# Designing a minibinder for a UPF0033 domain-containing protein

The target is a UPF0033 domain-containing protein from Pseudomonadota.

Target sequence: MKQAADLVLDATGLDCPMPLLKARQALASLAEGQYLYVICTDPGSWRDFESFAAHTAHQLAGRRQEGDTWYYVLIKGC

Starting binder: MSKEDLKLLKIIYKNFPKYIDKGYPYEVIPYGDRYIIIFFEGKKYEYEFFFRIKDGKLRIVFIKYDLKTNNFEEIYDSKKSKLKIKLN

This is the structural model for those sequences.
């Protein structure tokens, strides 16, 4: 990741909806504009974080898959 | 309000009356193959129900989220629980 994250959340081994809930919890600890990097192993997280960003003020700045691991960059919104 | 929304609300009221007052405001968030229904107890708690149908099976997860602390508690997960949800 080219940008240093303000917080890293390891959500590996968790299935829906736990990665989302932990990410929401982690974002609550951040100030607006700070970055959360999330690591998941549940393939359902791909759609989950897309929908989460669409229904909140937070931004999904990027996502990628590497093998059986999925990575997300979220930006804390208002 | 859709017929499917009403079905999901009835399931919640039937099975979780200890947590959910029928007068609580709520929001229904459908997207893709699932629904999230959130009930609001003032500015203290959100009662969040995640409904998903996968391979013809209904998965229900119920979370109590504390808005002051941002802690949450899993109250029920149909995949883990031996307690059966009453669908009628």
């Amino acid at each position: 990741m080219k940008q240093a994250a303000d917080l890293v959340l390891d959500a590996t081994g968790l299935d829906c909806p736990m990665p989302l809930l932990k990410a929401r919890q982690a974002l609550a600890s951040l100030a607006e504009g700070q970055y959360l990097y999330v690591i998941c192993t549940d393939p359902g997280s791909w759609r989950d974080f897309e929908s989460f960003a669409a229904h909140t003020a937070h931004q999904l700045a990027g996502r990628r898959q590497e093998g059986d691991t999925w990575y997300y960059v979220l930006i804390k919104g208002c | 309000m859709s017929k499917e929304d009403l079905k999901l609300l009835k399931i919640i009221y039937k099975n979780f009356p200890k947590y959910i007052d029928k007068g609580y405001p709520y929001e229904v968030i459908p997207y893709g193959d699932r629904y999230i229904i959130i009930f609001f107890e003032g500015k203290k708690y959100e009662y969040e129900f995640f409904f998903r149908i996968k391979d013809g099976k209904l998965r229900i997860v119920f979370i109590k989220y504390d808005l002051k602390t941002n802690n949450f508690e899993e109250i029920y997960d149909s995949k883990k629980s031996k307690l059966k949800i009453k669908l009628n």

Every structure and binding effect described here is predicted by computer, not measured.

## The binder's first strand and the target's helices

Is a variant with binder swaps p.Tyr31Trp and p.Asp33Glu worth synthesizing for tighter binding? Tyr31, on the first strand, rests against target Ser51, while Asp33, in the following loop, grazes target Arg47.

Probably not; predicted binding looks unchanged, and the starting design stays. Trp31 spreads across target Leu20, Ser51, Phe52 and His55, Glu33 finds no lasting partner, and binder Phe72 picks up target Met18. Touching more residues need not help, though the two swaps could also offset each other.

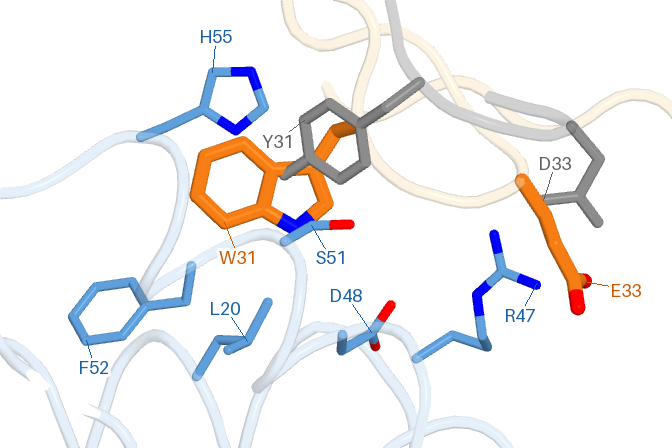
The p.Tyr31Trp and p.Asp33Glu swaps, with old side chains in gray, new ones in orange, and target Leu20, Arg47, Asp48, Ser51, Phe52 and His55 in blue. Only one of the repeated predictions is pictured each time, with dashes for its possible hydrogen bonds; the discussion ignores those that don't recur across predictions.

Does p.Tyr65Lys enhance binding? Tyr65, on the binder's fourth strand, lies against target Arg24.

No, it reduces predicted binding and is dropped. Lys65 lies against target Gln25 instead. Binder Ile36, Ile38 and Ile63 gain contacts, but binder Phe50, Asn70 and Asn71 let go of target Leu21, Ala28 and Gln25, respectively. A flexible, positive side chain probably makes a poorer neighbor for arginine than a flat ring does.

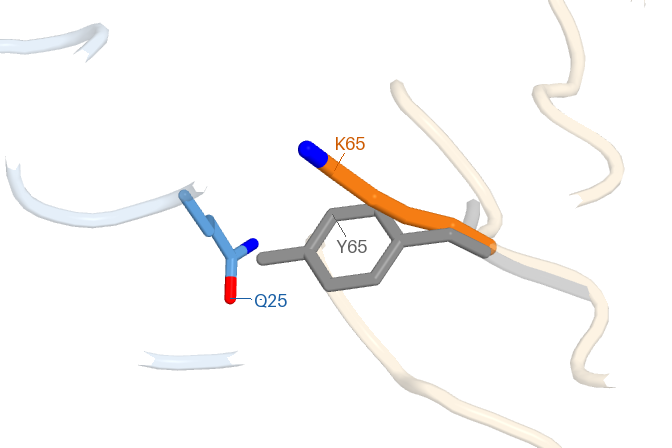
The p.Tyr65Lys swap beside target Gln25, with the old binder laid onto the new pose.

Is the variant combining p.Gly32Asp and p.Ile38Thr better, worse or a tie? Binder Gly32, in a loop, only brushes target Arg47, and binder Ile38, on the second strand, has no stable contact with the target.

Better, by prediction, so both swaps enter the best design so far. Asp32 leans on target Arg47 and forms a salt bridge with it. Binder Tyr31 now reaches target Arg47 and hydrogen-bonds to target Asp48, while binder Phe72 leaves target Lys22. Since Thr38 makes no lasting contact, the new charge pair is an appealing explanation, but neither swap is tested alone.

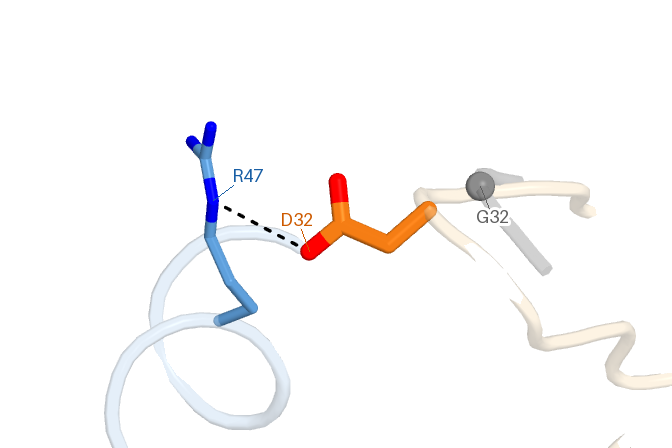
The p.Gly32Asp swap next to target Arg47.

Does p.Glu27Arg leave binding unchanged? Glu27 sits on the binder's first strand without a consistent target partner.

No, predicted binding goes up, and Arg27 is carried forward. It has no consistent partner either, so contacts do not explain the gain. Reversing the charge might improve longer-range electrostatics or interactions within the binder.

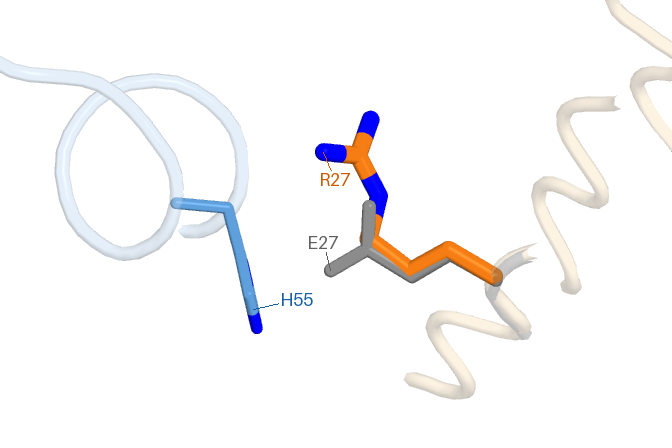
The p.Glu27Arg swap, shown with target His55.

## The binder's sheet across target Pro17, Leu21 and Arg24

Does p.Glu46His reduce binding? Glu46, on the binder's third strand, forms a salt bridge with target Arg24.

Yes, it sharply reduces predicted binding, and Glu46 stays. His46 still hydrogen-bonds to target Arg24, but histidine is mostly uncharged at neutral pH. This suggests that the arginine needs a negative partner here, and that a hydrogen bond alone is a poor substitute.

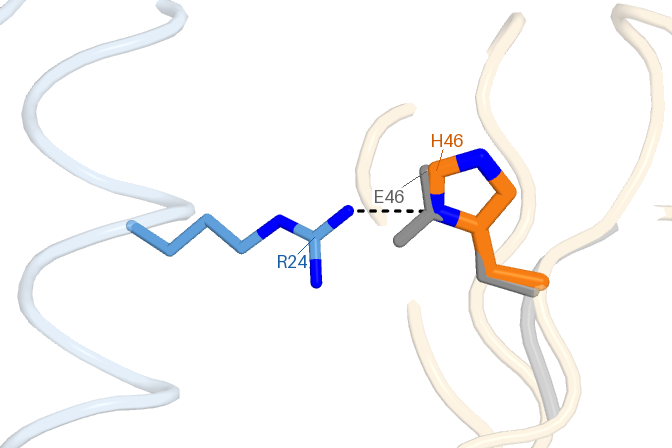
The p.Glu46His swap facing target Arg24.

Is a variant with p.Ile29Leu and p.Val61Ala worth making for a tighter hold? Binder Ile29, on the first strand, touches target His55, and binder Val61, on the fourth, touches target Pro17.

No, it is predicted to bind far worse, and neither swap is kept. Both new residues retain those partners, and binder Ile63 also reaches target Pro17. However, binder Tyr31, Asp32 and Phe50 lose their packing against target Asp48, Arg47 and Leu21, respectively. Altered branching or a smaller side chain may change how the sheet sits, but the two effects cannot be separated.

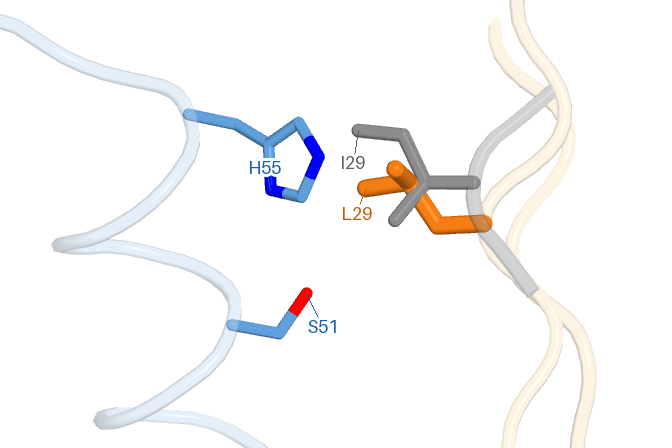
The p.Ile29Leu swap with target Ser51 and His55.

Does p.Ile36Lys strengthen binding? Ile36, on the binder's second strand, makes no sustained contact with the target.

No, modelled binding weakens, so Ile36 remains. Lys36 does not engage the target either. Binder Phe72 regains target Lys22, while binder Phe50 loses target Leu21. A charge in place of a nonpolar side chain may disturb hydrophobic packing indirectly.

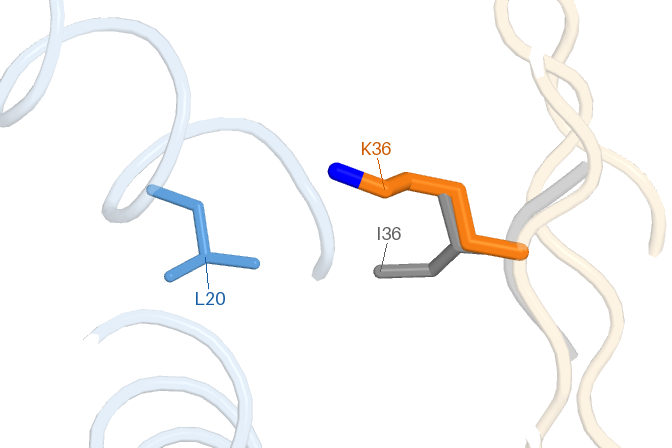
The p.Ile36Lys swap, shown with target Leu20.

## Around the target's Asp15 loop and the adjoining helix

Does p.Glu74Pro come out better, worse or tied? Glu74, on the binder's fifth strand, just skims target Met18.

Much worse in the prediction, and it is set aside. Pro74 has no lasting target contact, a change too small to explain the result. Proline lacks a backbone amide hydrogen and restricts backbone shape, so it may distort the strand that carries binder Asn70, Asn71 and Phe72.

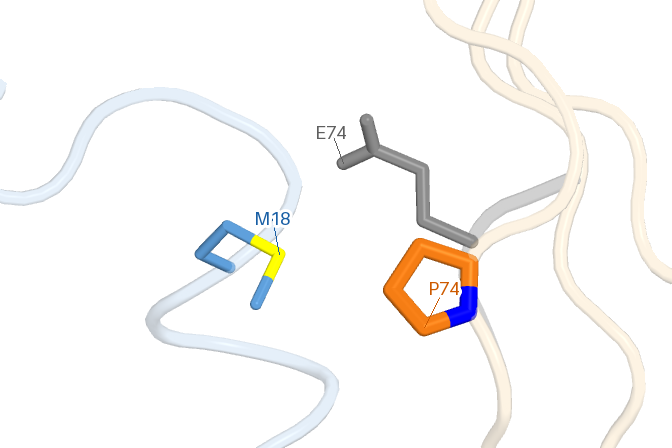
The p.Glu74Pro swap near target Met18.

Is binding the same after p.Arg59Glu? In the best design so far, Arg59 on the binder's fourth strand lightly touches target Asp15 and Cys16.

No, computed binding falls steeply, and Arg59 is retained. Glu59 has no regular target partner, and the salt bridge between binder Lys79 and target Asp15 disappears. A new negative charge probably repels that aspartate, which would explain why a position with so little contact matters.

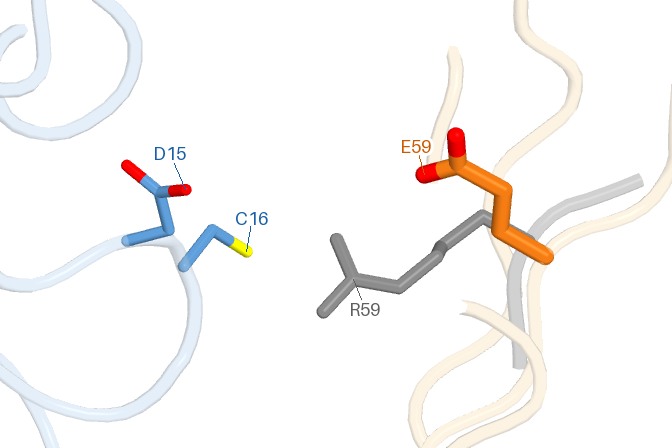
The p.Arg59Glu swap with target Asp15 and Cys16.

Do p.Phe50Tyr and p.Phe72His together reduce binding? Binder Phe50, on the third strand, covers target Pro17 and Leu21, while binder Phe72, on the fifth, covers target Met18 and Leu21.

Yes, the predicted loss is large, and both phenylalanines stay. The variant cannot be placed reliably on the target, so its contacts are unknown. Both swaps bring polar groups to a nonpolar patch, where shedding water is probably costly, but either could account for most of the loss.

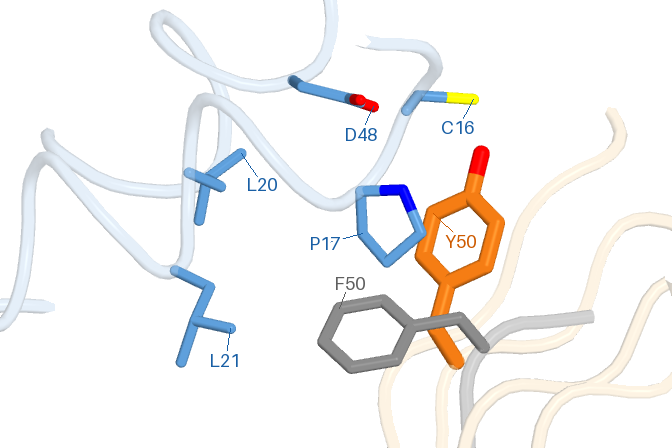
The p.Phe50Tyr swap with target Cys16, Pro17, Leu20, Leu21 and Asp48.

Is p.Tyr65Lys worth synthesizing now that the binder carries Arg27, Asp32 and Thr38? Binder Tyr65 still rests on target Arg24.

No, it is expected to bind far worse and is again discarded. This time the modelled placement is too uncertain to read contacts from. A loss in two backgrounds supports the inference that this position prefers an aromatic surface to a positive charge.

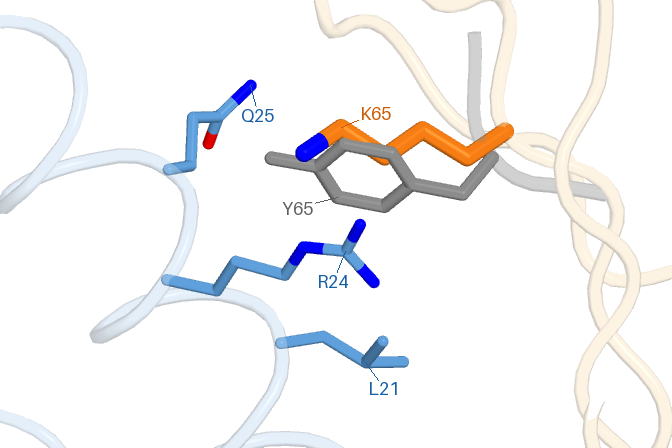
The p.Tyr65Lys variant laid onto the earlier design's pose, with target Leu21, Arg24 and Gln25.

## The target helix from Arg47 to His55

Does p.Ile29Asn enhance binding? Ile29, on the binder's first strand, sits against target His55.

No, it greatly reduces predicted binding and is not adopted. Asn29 fails to hold that contact, and binder Tyr31 loses both its hydrogen bond and its packing with target Asp48. Isoleucine is nonpolar and branches close to the backbone, a shape that suits strands, so it may both cover the histidine and steady its neighbors. The earlier leucine variant also lacks that branch, though its second swap clouds the comparison.

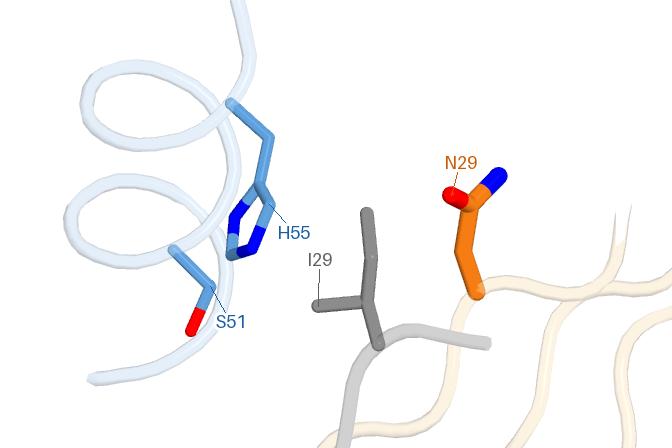
The p.Ile29Asn swap with target Ser51 and His55.

Would you call p.Asp32Lys better, worse or a tie? Asp32, in the binder's loop, nestles against target Arg47 and forms a salt bridge with it.

Far worse, as computed, so Asp32 stays. Lys32 still touches target Arg47, but now places like charges together. Binder Asp33 takes over the salt bridge, and binder Tyr31 shifts its hydrogen bond from target Asp48 to target Glu50. These replacements apparently cannot make up for the repulsion and rearrangement.

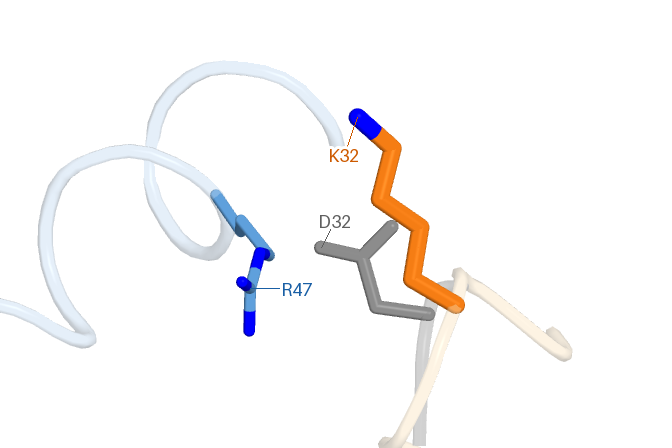
The p.Asp32Lys swap beside target Arg47.

## The target's Leu21, Arg24 and Gln25 patch

Does p.Tyr65Trp leave binding unchanged? On the binder's fourth strand, Tyr65 has target Arg24 as its one steady partner.

No, predicted binding rises, and this variant becomes the best design so far. Trp65 keeps target Arg24 and extends over target Leu21 and Gln25, while binder Phe72 also meets Gln25. The larger ring system probably covers more of the helix while preserving the flat, uncharged face that lysine lacks.

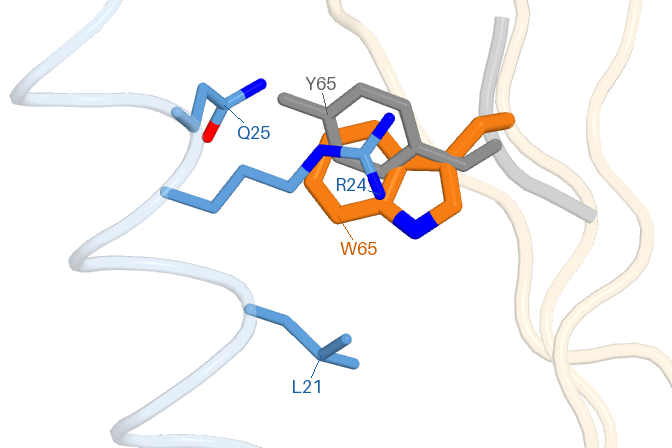
The p.Tyr65Trp swap with target Leu21, Arg24 and Gln25.

## Between target Cys16 and Asp48

Does p.Arg52Ile reduce binding? Arg52, on the binder's third strand, touches target Cys16 in the starting design but has no steady partner in the best design so far.

Yes, modelled binding drops a long way, and the swap is rejected. Ile52 settles against target Cys16, binder Arg59 hydrogen-bonds to that residue's backbone, and binder Phe72 reaches target Lys22. However, binder Tyr31 loses its hydrogen bond and packing with target Asp48. The arginine may help by supplying positive charge near that acid, even without a fixed contact.

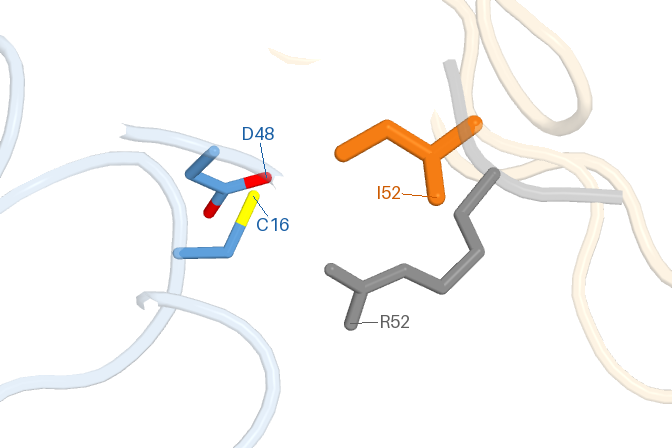
The p.Arg52Ile swap with target Cys16 and Asp48.

Is p.Tyr31Ser worth making if the goal is tighter binding? Binder Tyr31 now lies across target Arg47, Asp48 and Ser51 and hydrogen-bonds to Asp48.

No, the prediction is for much weaker binding, and Tyr31 is kept. Ser31 offers only a hydrogen bond to target Arg47. Binder Arg52 gains a salt bridge to target Asp48, and binder Arg59 bonds to target Asp15 and the Cys16 backbone. Those polar gains seem unable to replace a broad ring, a reading that also fits the tie seen with the Trp31 variant.

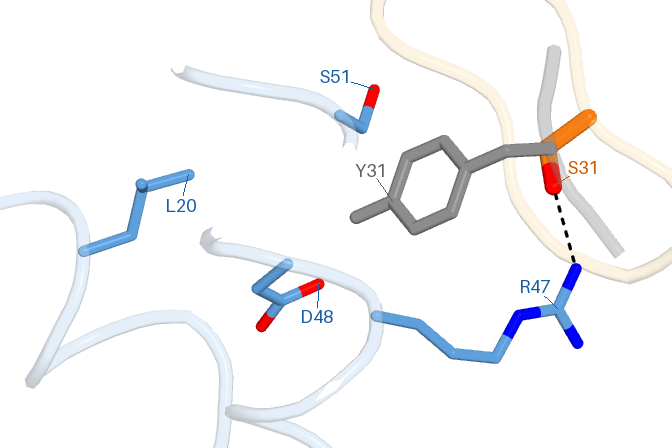
The p.Tyr31Ser swap with target Leu20, Arg47, Asp48 and Ser51.

Does p.Arg52Gln improve binding? Arg52, on the binder's third strand, still has no persistent target contact.

No, it severely reduces predicted binding, so the arginine remains. Gln52 grazes target Cys16, binder Arg59 bonds to that residue's backbone, and binder Phe72 meets target Lys22, but binder Tyr31 loses its packing against target Asp48. Both a polar and a nonpolar replacement fare badly, which points to arginine's charge or reach, although the contacts alone do not settle it.

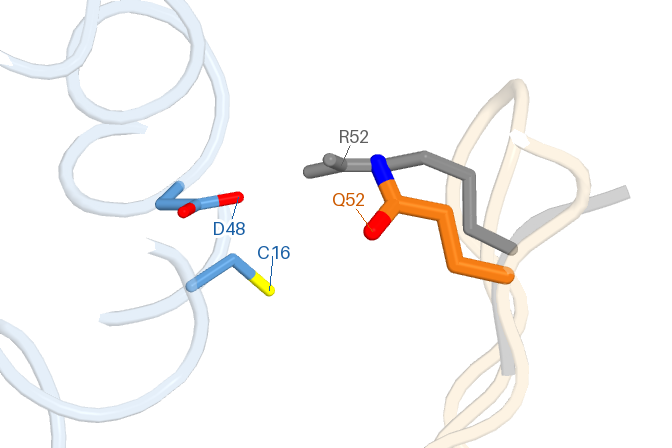
The p.Arg52Gln swap with target Cys16 and Asp48.

## The interface as a whole

The best design overall carries p.Glu27Arg, p.Gly32Asp, p.Ile38Thr and p.Tyr65Trp. It is predicted to bind far better than the starting design, and its interface is modelled with confidence.

Final binder: MSKEDLKLLKIIYKNFPKYIDKGYPYRVIPYDDRYIITFFEGKKYEYEFFFRIKDGKLRIVFIKWDLKTNNFEEIYDSKKSKLKIKLN

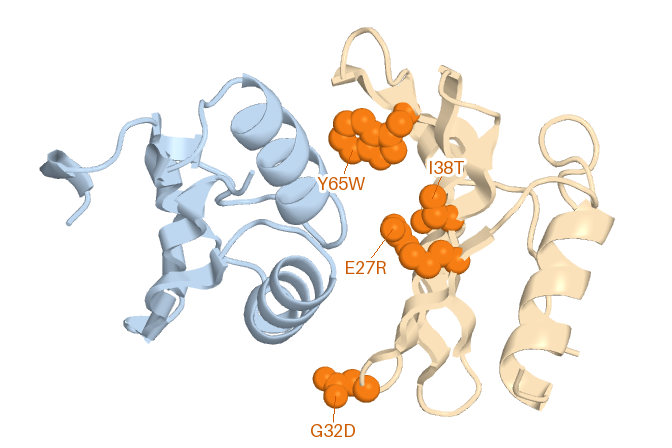
The whole final complex, with the target in pale blue, the binder in pale orange, and side chains that differ from the start as orange spheres.

The predictions favor a nonpolar surface over target Pro17, Met18 and Leu21, supplied by binder Phe50, Val61, Ile63 and Phe72. Beside it, binder position 65 does best with a large aromatic ring across target Leu21, Arg24 and Gln25, while binder Asn70 and Asn71 hydrogen-bond to Gln25. Along the other target helix, they favor isoleucine at binder position 29 against target His55, and an aromatic ring at binder position 31 near target Asp48 and Ser51.

They also favor complementary charges. Binder Glu46 and Glu48 pair with target Arg24, binder Asp32 with target Arg47, binder Arg34 with target Asp48, and binder Lys79 with target Asp15. Arginine is preferred at binder positions 27, 52 and 59, even without steady contacts.

By the same predictions, a binder should avoid lysine facing the target's arginines, acid near target Asp15, and the loss of the negative charge at its own position 46. It should also avoid polar replacements in its hydrophobic surface, a small side chain at position 31, and proline at position 74 in its fifth strand.